Biochemist: The target is a Bacteroidota nicotinic acid mononucleotide adenyltransferase, possibly just one domain: MKKSILVLVLFCVGLYTYASNGSEPVYEIEGNLVAVTTFYENGQIKEQGFYKNKKLHGEWSLYNKEGDKITKANYSNGKKIGTWMFMSNGKLTEVQYENNTIAKVFEWNDSKTVAIEQE

Our starting binder is a nanobody: EVQLVESGGGLVQPGGSLRLSCAASGFLIEFSAMSWVRQAPGKGLEWIGRINVDDDVAYNPSLQSLVTISRDNSKNTLYLQMNSLRAEDTATYYCARDTVFDPTADYWGQGTTVTVSS

In silico complex, binder last:
């Protein structure tokens, strides 16, 4: 079994910390920008990203309970943009969005695993 | 600890109205998408609607004329207003916190039961 230890990938640049009780989100609010980190009950990060003016903004990440990033997403003004990466059990799918519209899709198989961005 | 507690259910006559509340703790509903879901006795789950962080609301089209979702961020409380209730609206009503990547709720309340009976 993969034994991913709780790794503080976002070693608190500034004021961010993970919650020791594992279930309550961490917010950092500066004006119209809000950074949000949510957690599984085991304390691992579940989702992390930003809202700007109450709309999805910037890079959003989804993790599994073992601490692996399984989705990397990008938003601007609540709309899907840019490169999205989906990792599902050795398969990597890259989707390029233009304003919520899929522009391109690329897939890689297990024999040519491409690491998605890591910290 | 994240918790959701529904209230306001009970017995109501056909044609009546009822407002359900969902008190949230351990997170800010202001920065979460939230849903209402119901389950009639012996039936599967039926999605009612979702309120987004920007207060935009999406409804199940079959229920849209009967329900209104709102929230009071200062009280960290979500509401479901139901009007013109019918016997088929008898169900347990749940609020749920939705995730960004999957509209499948990661936290549910315990539910509040609405019975519509003459």
């Amino acid at each position: 079994m993969k034994k991913s230890i709780l790794v503080l990938v976002l070693f608190c640049v500034g004021l961010y910390t993970y919650a020791s009780n594992g279930s309550e989100p961490v917010y950092e609010i500066e004006g119209n920008l809000v950074a949000v980190t949510t957690f599984y009950e085991n304390g691992q990060i579940k989702e992390q990203g930003f809202y700007k003016n109450k709309k999805l903004h910037g890079e959003w990440s989804l993790y599994n309970k073992e601490g692996d990033k399984i989705t990397k997403a990008n938003y601007s003004n609540g709309k899907k943009i840019g490169t999205w990466m989906f990792m599902s059990n050795g398969k990597l799918t890259e989707v390029q969005y233009e304003n919520n519209t899929i522009a391109k899709v690329f897939e890689w198989n297990d024999s040519k695993t491409v690491a998605i961005e890591q910290e | 600890e994240v918790q959701l507690v529904e209230s306001g259910g009970g017995l109501v006559q056909p044609g009546g109205s009822l407002r359900l509340s969902c008190a949230a703790s351990g997170f800010l509903i202001e920065f979460s998408a939230m849903s209402w879901v119901r389950q009639a006795p012996g039936k599967g789950l039926e999605w009612i609607g979702r309120i987004n962080v920007d207060d935009d609301v999406a409804y199940n089209p079959s229920l849209q004329s009967l329900v209104t979702i709102s929230r009071d961020n200062s009280k960290n409380t979500l509401y479901l207003q139901m009007n013109s209730l019918r016997a088929e609206d008898t169900a347990t009503y749940y609020c749920a916190r939705d995730t960004v990547f999957d509209p499948t709720a990661d936290y549910w309340g315990q539910g509040t039961t609405v019975t519509v009976s003459s």

How does it sit?

Structural biologist: Every structure and binding effect here is computed, not measured. With each chain numbered sequentially, CDR1 rests on target Pro25, Tyr27, Ile29 and Val34, and CDR2 meets target Tyr51, Lys54 and Lys55. In CDR3, Val100 and Phe101 make backbone hydrogen bonds to target Glu47 and lie against target Trp60, while binder Asp106 pairs with target Lys46.

Biochemist: That is our baseline, the best design so far. In the first round, would binder mutations V100P and F101M compromise its hold?

Structural biologist: Likely yes, and severely. The original pair covers a hydrophobic patch including target Leu56, Trp60 and Leu62, but the variant cannot be placed reliably. Proline lacks a backbone NH, which might disrupt bonding to target Glu47.

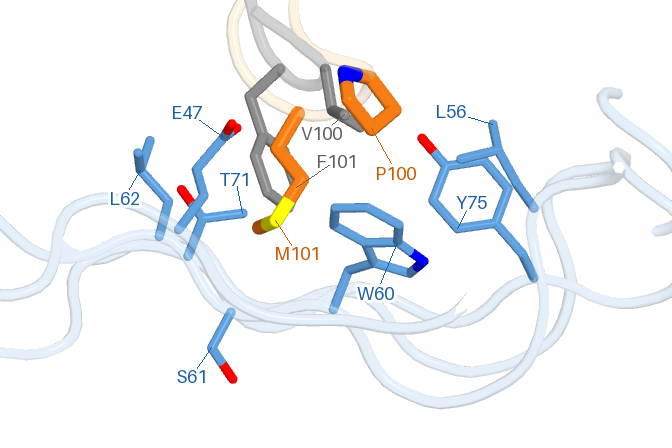
V100P and F101M near target Glu47, Trp60 and Leu62, with old side chains gray, new ones orange and target residues blue. Only one of the repeated predictions is pictured each time, with dashes for its possible hydrogen bonds; the text counts only contacts that most of the models share.

Biochemist: Is binding preserved with D54R and D106I?

Structural biologist: No, predicted binding is greatly reduced. These aspartates form salt bridges with target Lys55 and Lys46, respectively. Reversing one charge and removing the other plausibly explains why no convincing complex emerges.

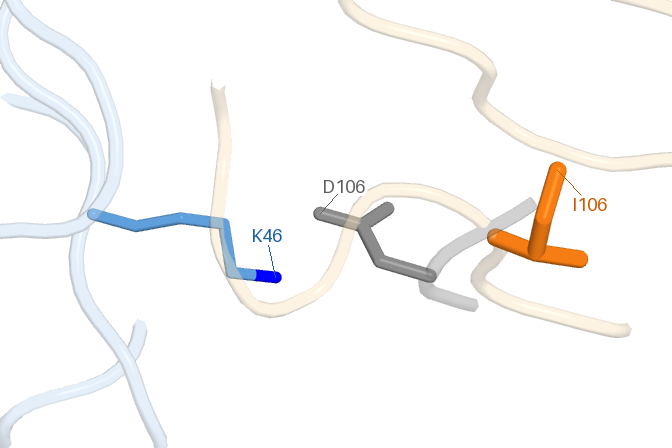
D106I beside target Lys46, overlaid on the baseline pose.

Biochemist: Does the F27L, V53I, D106S variant hold on more tightly?

Structural biologist: Seemingly not; its predicted grip loosens. In the baseline, Phe27 touches target Pro25, Val53 meets target Tyr51 and Lys54, and Asp106 pairs with target Lys46. Serine cannot keep that salt bridge, though the new contacts are uncertain.

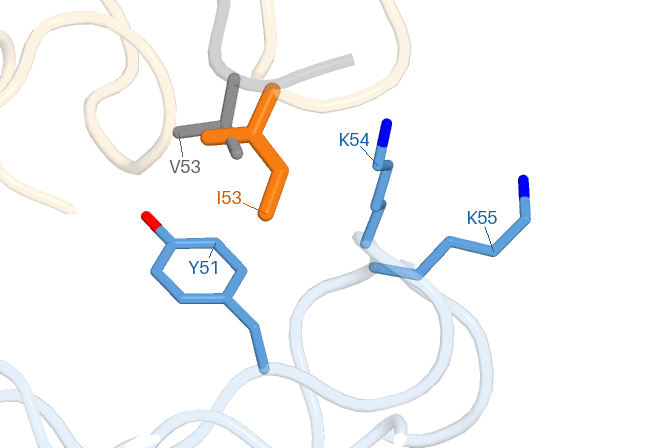
V53I near target Tyr51, Lys54 and Lys55.

Biochemist: I need something at least as good as the baseline. Does V100P with F101M and T104I clear that bar?

Structural biologist: No, it is predicted to fall far short. Binder Thr104 has no stable contact, and changing it fails to rescue the earlier pair at target Glu47 and Trp60. The placement remains unclear.

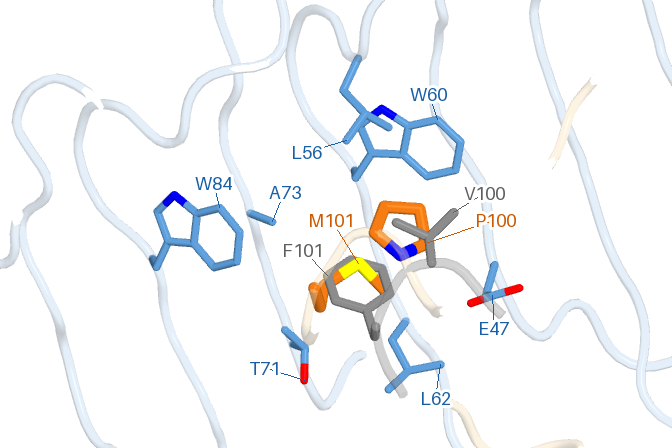
V100P and F101M near target Glu47, Trp60 and Trp84.

Biochemist: Up, down or flat: how do F31Y, N52K and F101M affect binding?

Structural biologist: Up, by prediction, making this the new baseline. Flexible Met101 keeps the backbone bond to target Glu47 and the packing on Trp60 and Leu62, giving up Thr71 and Trp84. Binder Tyr31 retains target Tyr27 and Val34 but loses Ile29, and binder Glu30 now reaches target Lys54. Binder position 52 has no lasting contact before or after. No single mutation can take the credit.

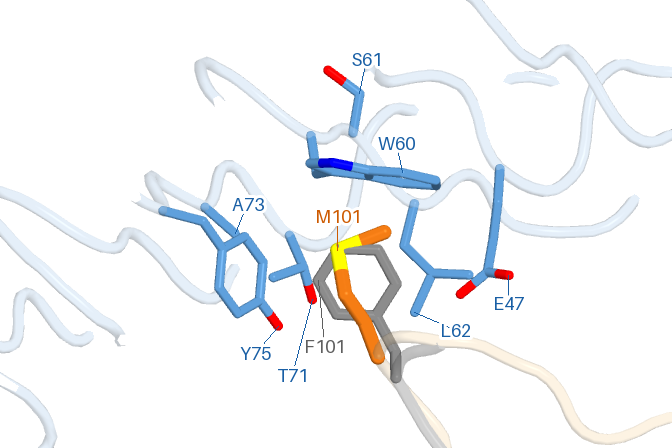
F101M among target Glu47, Trp60, Ser61 and Leu62.

Biochemist: Describe the change in predicted affinity from V100P, A105M and D106E.

Structural biologist: Predicted affinity falls steeply, with no dependable pose. Proline may disturb the bond to target Glu47, glutamate lengthens the partner of target Lys46, and methionine adds bulk where binder Ala105 makes no steady contact.

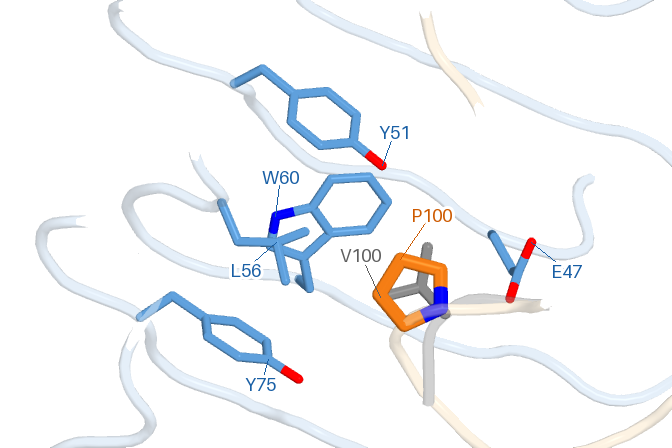
V100P near target Glu47, Leu56 and Trp60.

Biochemist: Would L28I and V53E compromise the hold?

Structural biologist: Likely yes, badly. Binder Leu28 lies against target Tyr27 and makes a backbone bond to it, while binder Val53 meets target Tyr51 and Lys54. The new arrangement is unresolved, but branching nearer the backbone or a partly buried charge could interfere.

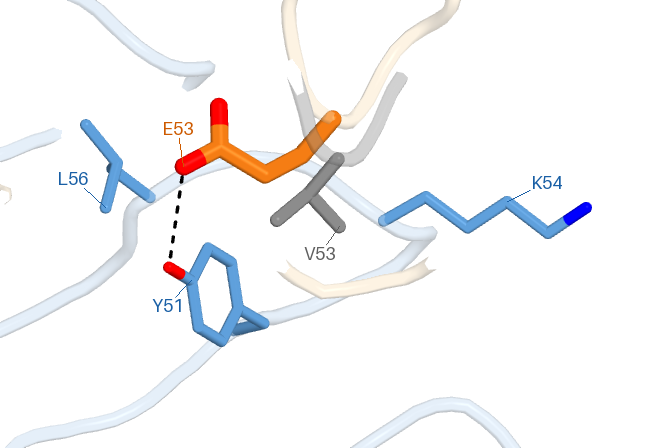
V53E near target Tyr51, Lys54 and Leu56.

Biochemist: Is binding preserved with Y31N, S32N and D54F?

Structural biologist: No, it is predicted to drop sharply. The mutations remove the ring resting on target Tyr27 and Val34 and the charge facing target Lys55; binder Ser32 only grazes target Tyr27. Either removal could explain the lack of a settled pose.

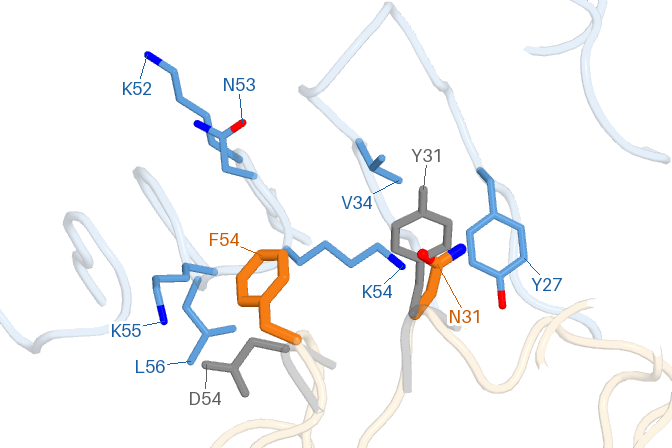
Y31N and D54F overlaid on the baseline pose near target Tyr27, Val34 and Lys55.

Biochemist: Does the D54E, R97T variant hold on more tightly?

Structural biologist: Seemingly not; its modelled grip is far looser, and its position doubtful. Glutamate keeps the charge but may be too long to fit target Lys54 and Lys55. Binder Arg97 merely brushes target Pro25, so the contacts don't readily explain so large a loss.

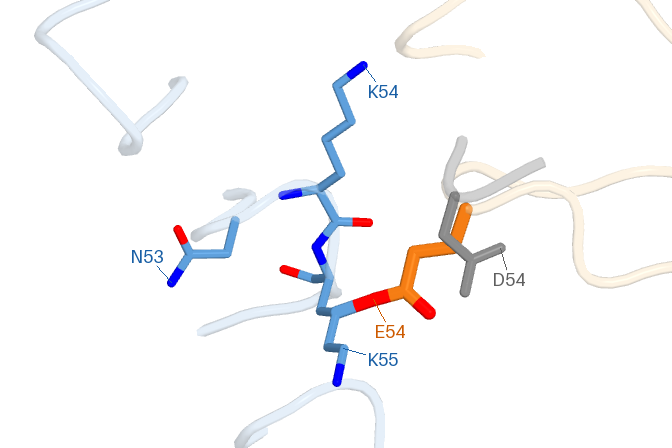
D54E beside target Asn53, Lys54 and Lys55.

Biochemist: Does V53F with V100M and D106G at least match the baseline?

Structural biologist: No, it falls far short in the prediction, without a trustworthy pose. The larger side chains may crowd target Tyr51 and Trp60, and glycine forfeits the salt bridge to target Lys46.

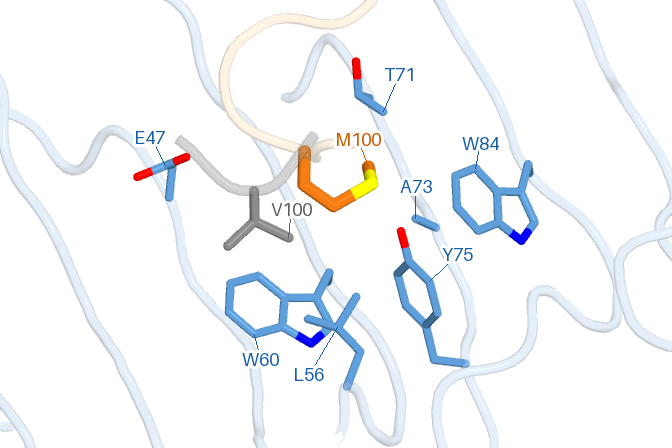
V100M near target Glu47, Leu56 and Trp60.

Biochemist: Up, down or flat for G26Y, D54A and D102S?

Structural biologist: Predicted binding goes down. Tyr26 leans on target Glu24, which glycine only skims, but Ala54 loses target Lys54 and Lys55. Binder Ser102, like the aspartate, hardly engages. The pose shifts, bringing binder Tyr31 onto target Tyr51, yet the gains apparently cannot offset the lost salt bridge.

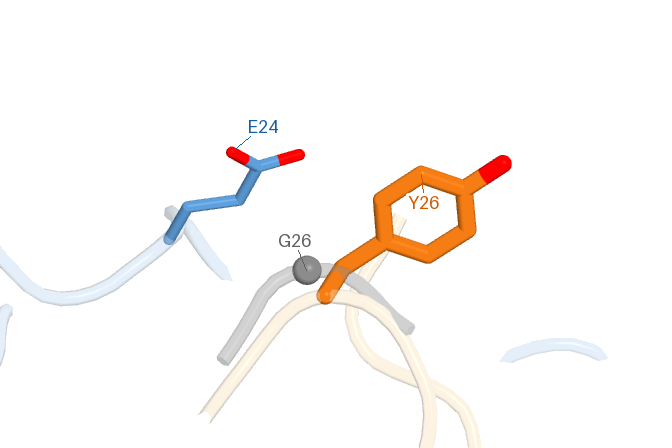
G26Y beside target Glu24.

Biochemist: What happens to predicted affinity with Y31H and M101G?

Structural biologist: Predicted affinity plunges, and no clear binding mode remains. Glycine removes the side chain covering target Trp60 and Leu62, while histidine offers target Tyr27 and Val34 a smaller, more polar ring. Both probably cost hydrophobic packing.

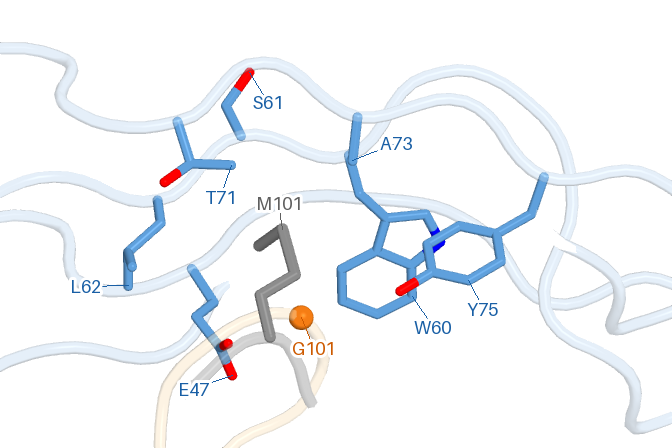
M101G overlaid on the baseline pose near target Glu47, Trp60 and Leu62.

Biochemist: Would D55G and V100P compromise the hold?

Structural biologist: Unlikely; the predicted hold stays about the same, and the baseline stands. Pro100 loses the bond to target Glu47 and contact with Leu56, but still rests against Glu47 and Trp60. Binder position 55 stays out of steady contact. Meanwhile, binder Asp54 gains a backbone bond with target Lys54, and binder Asp102 a salt bridge with target Lys80. These may compensate, although binder Arg71 approaches the similarly charged target Lys54.

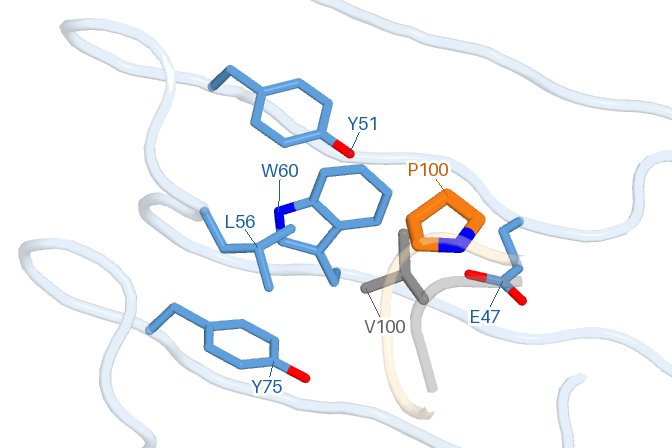
V100P near target Glu47, Leu56 and Trp60.

Biochemist: Is binding preserved with V53A and T99S?

Structural biologist: Preserved and improved, the prediction says, so both join the baseline. Ala53 still meets target Tyr51 and Lys54, and Ser99 trades threonine's packing on target Glu47 for a hydrogen bond to target Lys46. Binder Tyr31 gains target Tyr51, and binder Asp54 bonds backbone to backbone with target Lys54. Smaller side chains may let the loops settle closer, though neither mutation is tested alone.

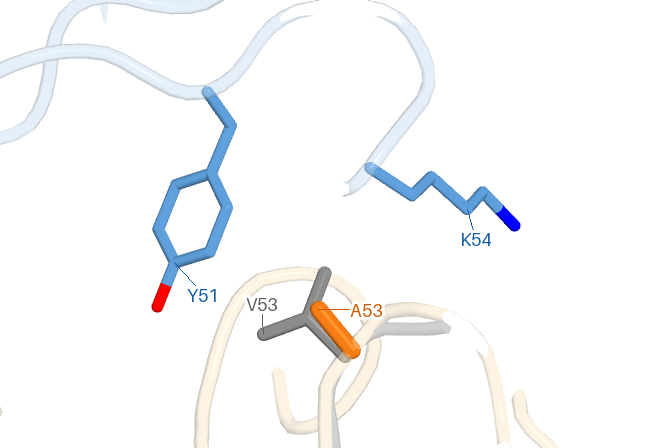
V53A beside target Tyr51 and Lys54.

Biochemist: Does the V100P, D102T variant hold on more tightly?

Structural biologist: Seemingly not; its computed grip loosens greatly. Pro100 keeps target Leu56 and Trp60 and bonds to Tyr75, but binder residues 100 and 101 both lose their backbone bonds to target Glu47. Target Lys46 loses its baseline salt bridge with binder Asp102 and its bond with Ser99. A new bridge from binder Arg97 to target Glu47 appears insufficient.

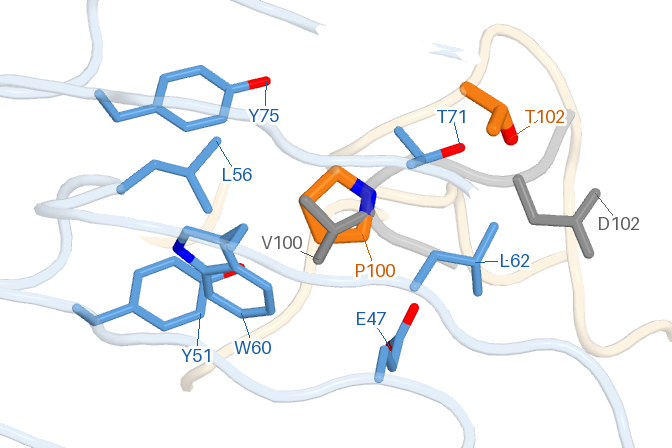
V100P and D102T near target Glu47, Trp60, Leu62 and Tyr75.

Biochemist: With the baseline as the bar, does R97N with S99T and A105G clear it?

Structural biologist: No, it is expected to fall far short. Binder Ser99 bonds to target Lys46, which threonine may do less well, whereas binder Arg97 and Ala105 make only glancing contacts. Altered loop shape is possible, but there is no reliable pose to confirm it.

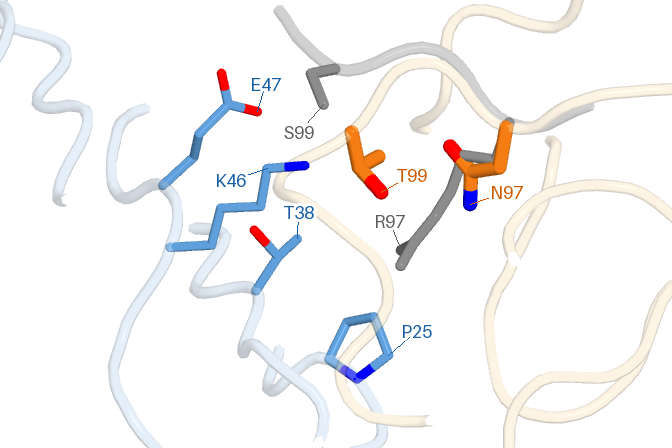
S99T and R97N overlaid on the baseline pose near target Pro25, Thr38, Lys46 and Glu47.

Biochemist: Up, down or flat for G26P and Y31L?

Structural biologist: Far down, by prediction, with the docking uncertain. Leucine may not span target Tyr27, Val34 and Tyr51 as tyrosine does. Proline could also distort CDR1 where glycine skims target Glu24 and Pro25.

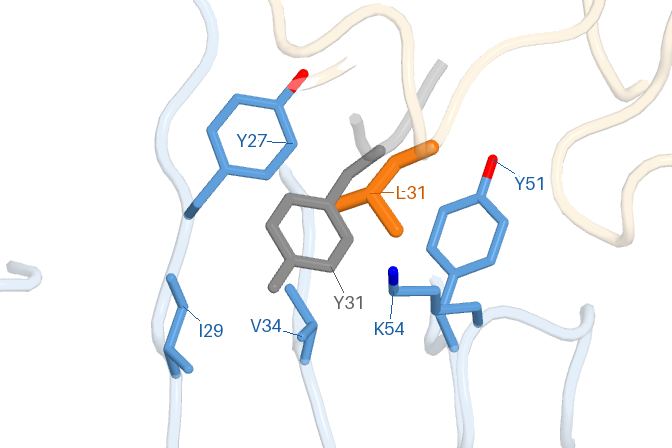
Y31L near target Tyr27, Val34 and Tyr51.

Biochemist: Which design comes out best?

Structural biologist: The one carrying F31Y, N52K, V53A, T99S and F101M. It is predicted to bind far better than the start, with moderate confidence in its interface: EVQLVESGGGLVQPGGSLRLSCAASGFLIEYSAMSWVRQAPGKGLEWIGRIKADDDVAYNPSLQSLVTISRDNSKNTLYLQMNSLRAEDTATYYCARDSVMDPTADYWGQGTTVTVSS

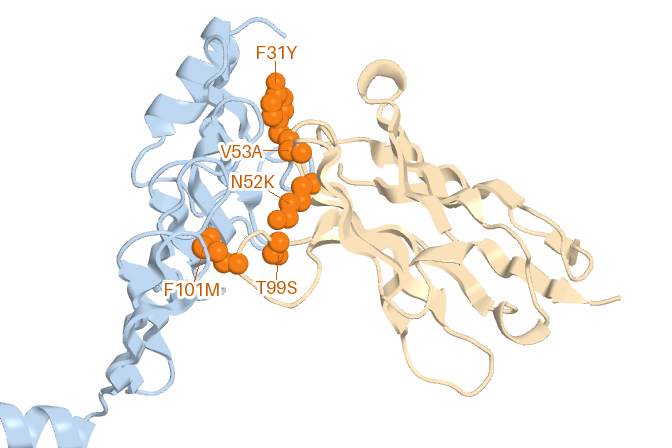
The final complex, with the target pale blue, the binder pale orange and mutated side chains as orange spheres.

Biochemist: So what does this target want from a binder?

Structural biologist: The predictions favor hydrophobic packing flanked by acidic side chains. Binder Val100 and Met101 cover the patch around target Trp60 and make backbone bonds to target Glu47. Binder Phe27 and Leu28 meet target Pro25 and Tyr27, and a large aromatic at binder position 31 spans target Tyr27, Val34 and Tyr51. Binder Glu30 and Asp54 pair with target Lys54 and Lys55, while binder Asp102 and Asp106 share target Lys46. Small residues suit binder positions 53 and 99, with a hydroxyl at 99.

The predictions disfavor replacing binder Asp54 or Asp106, enlarging position 53, shrinking Tyr31 or stripping the side chain from 101. Proline at 100 is risky, breaking even only alongside D55G. Since every round combines mutations, these preferences remain inferences.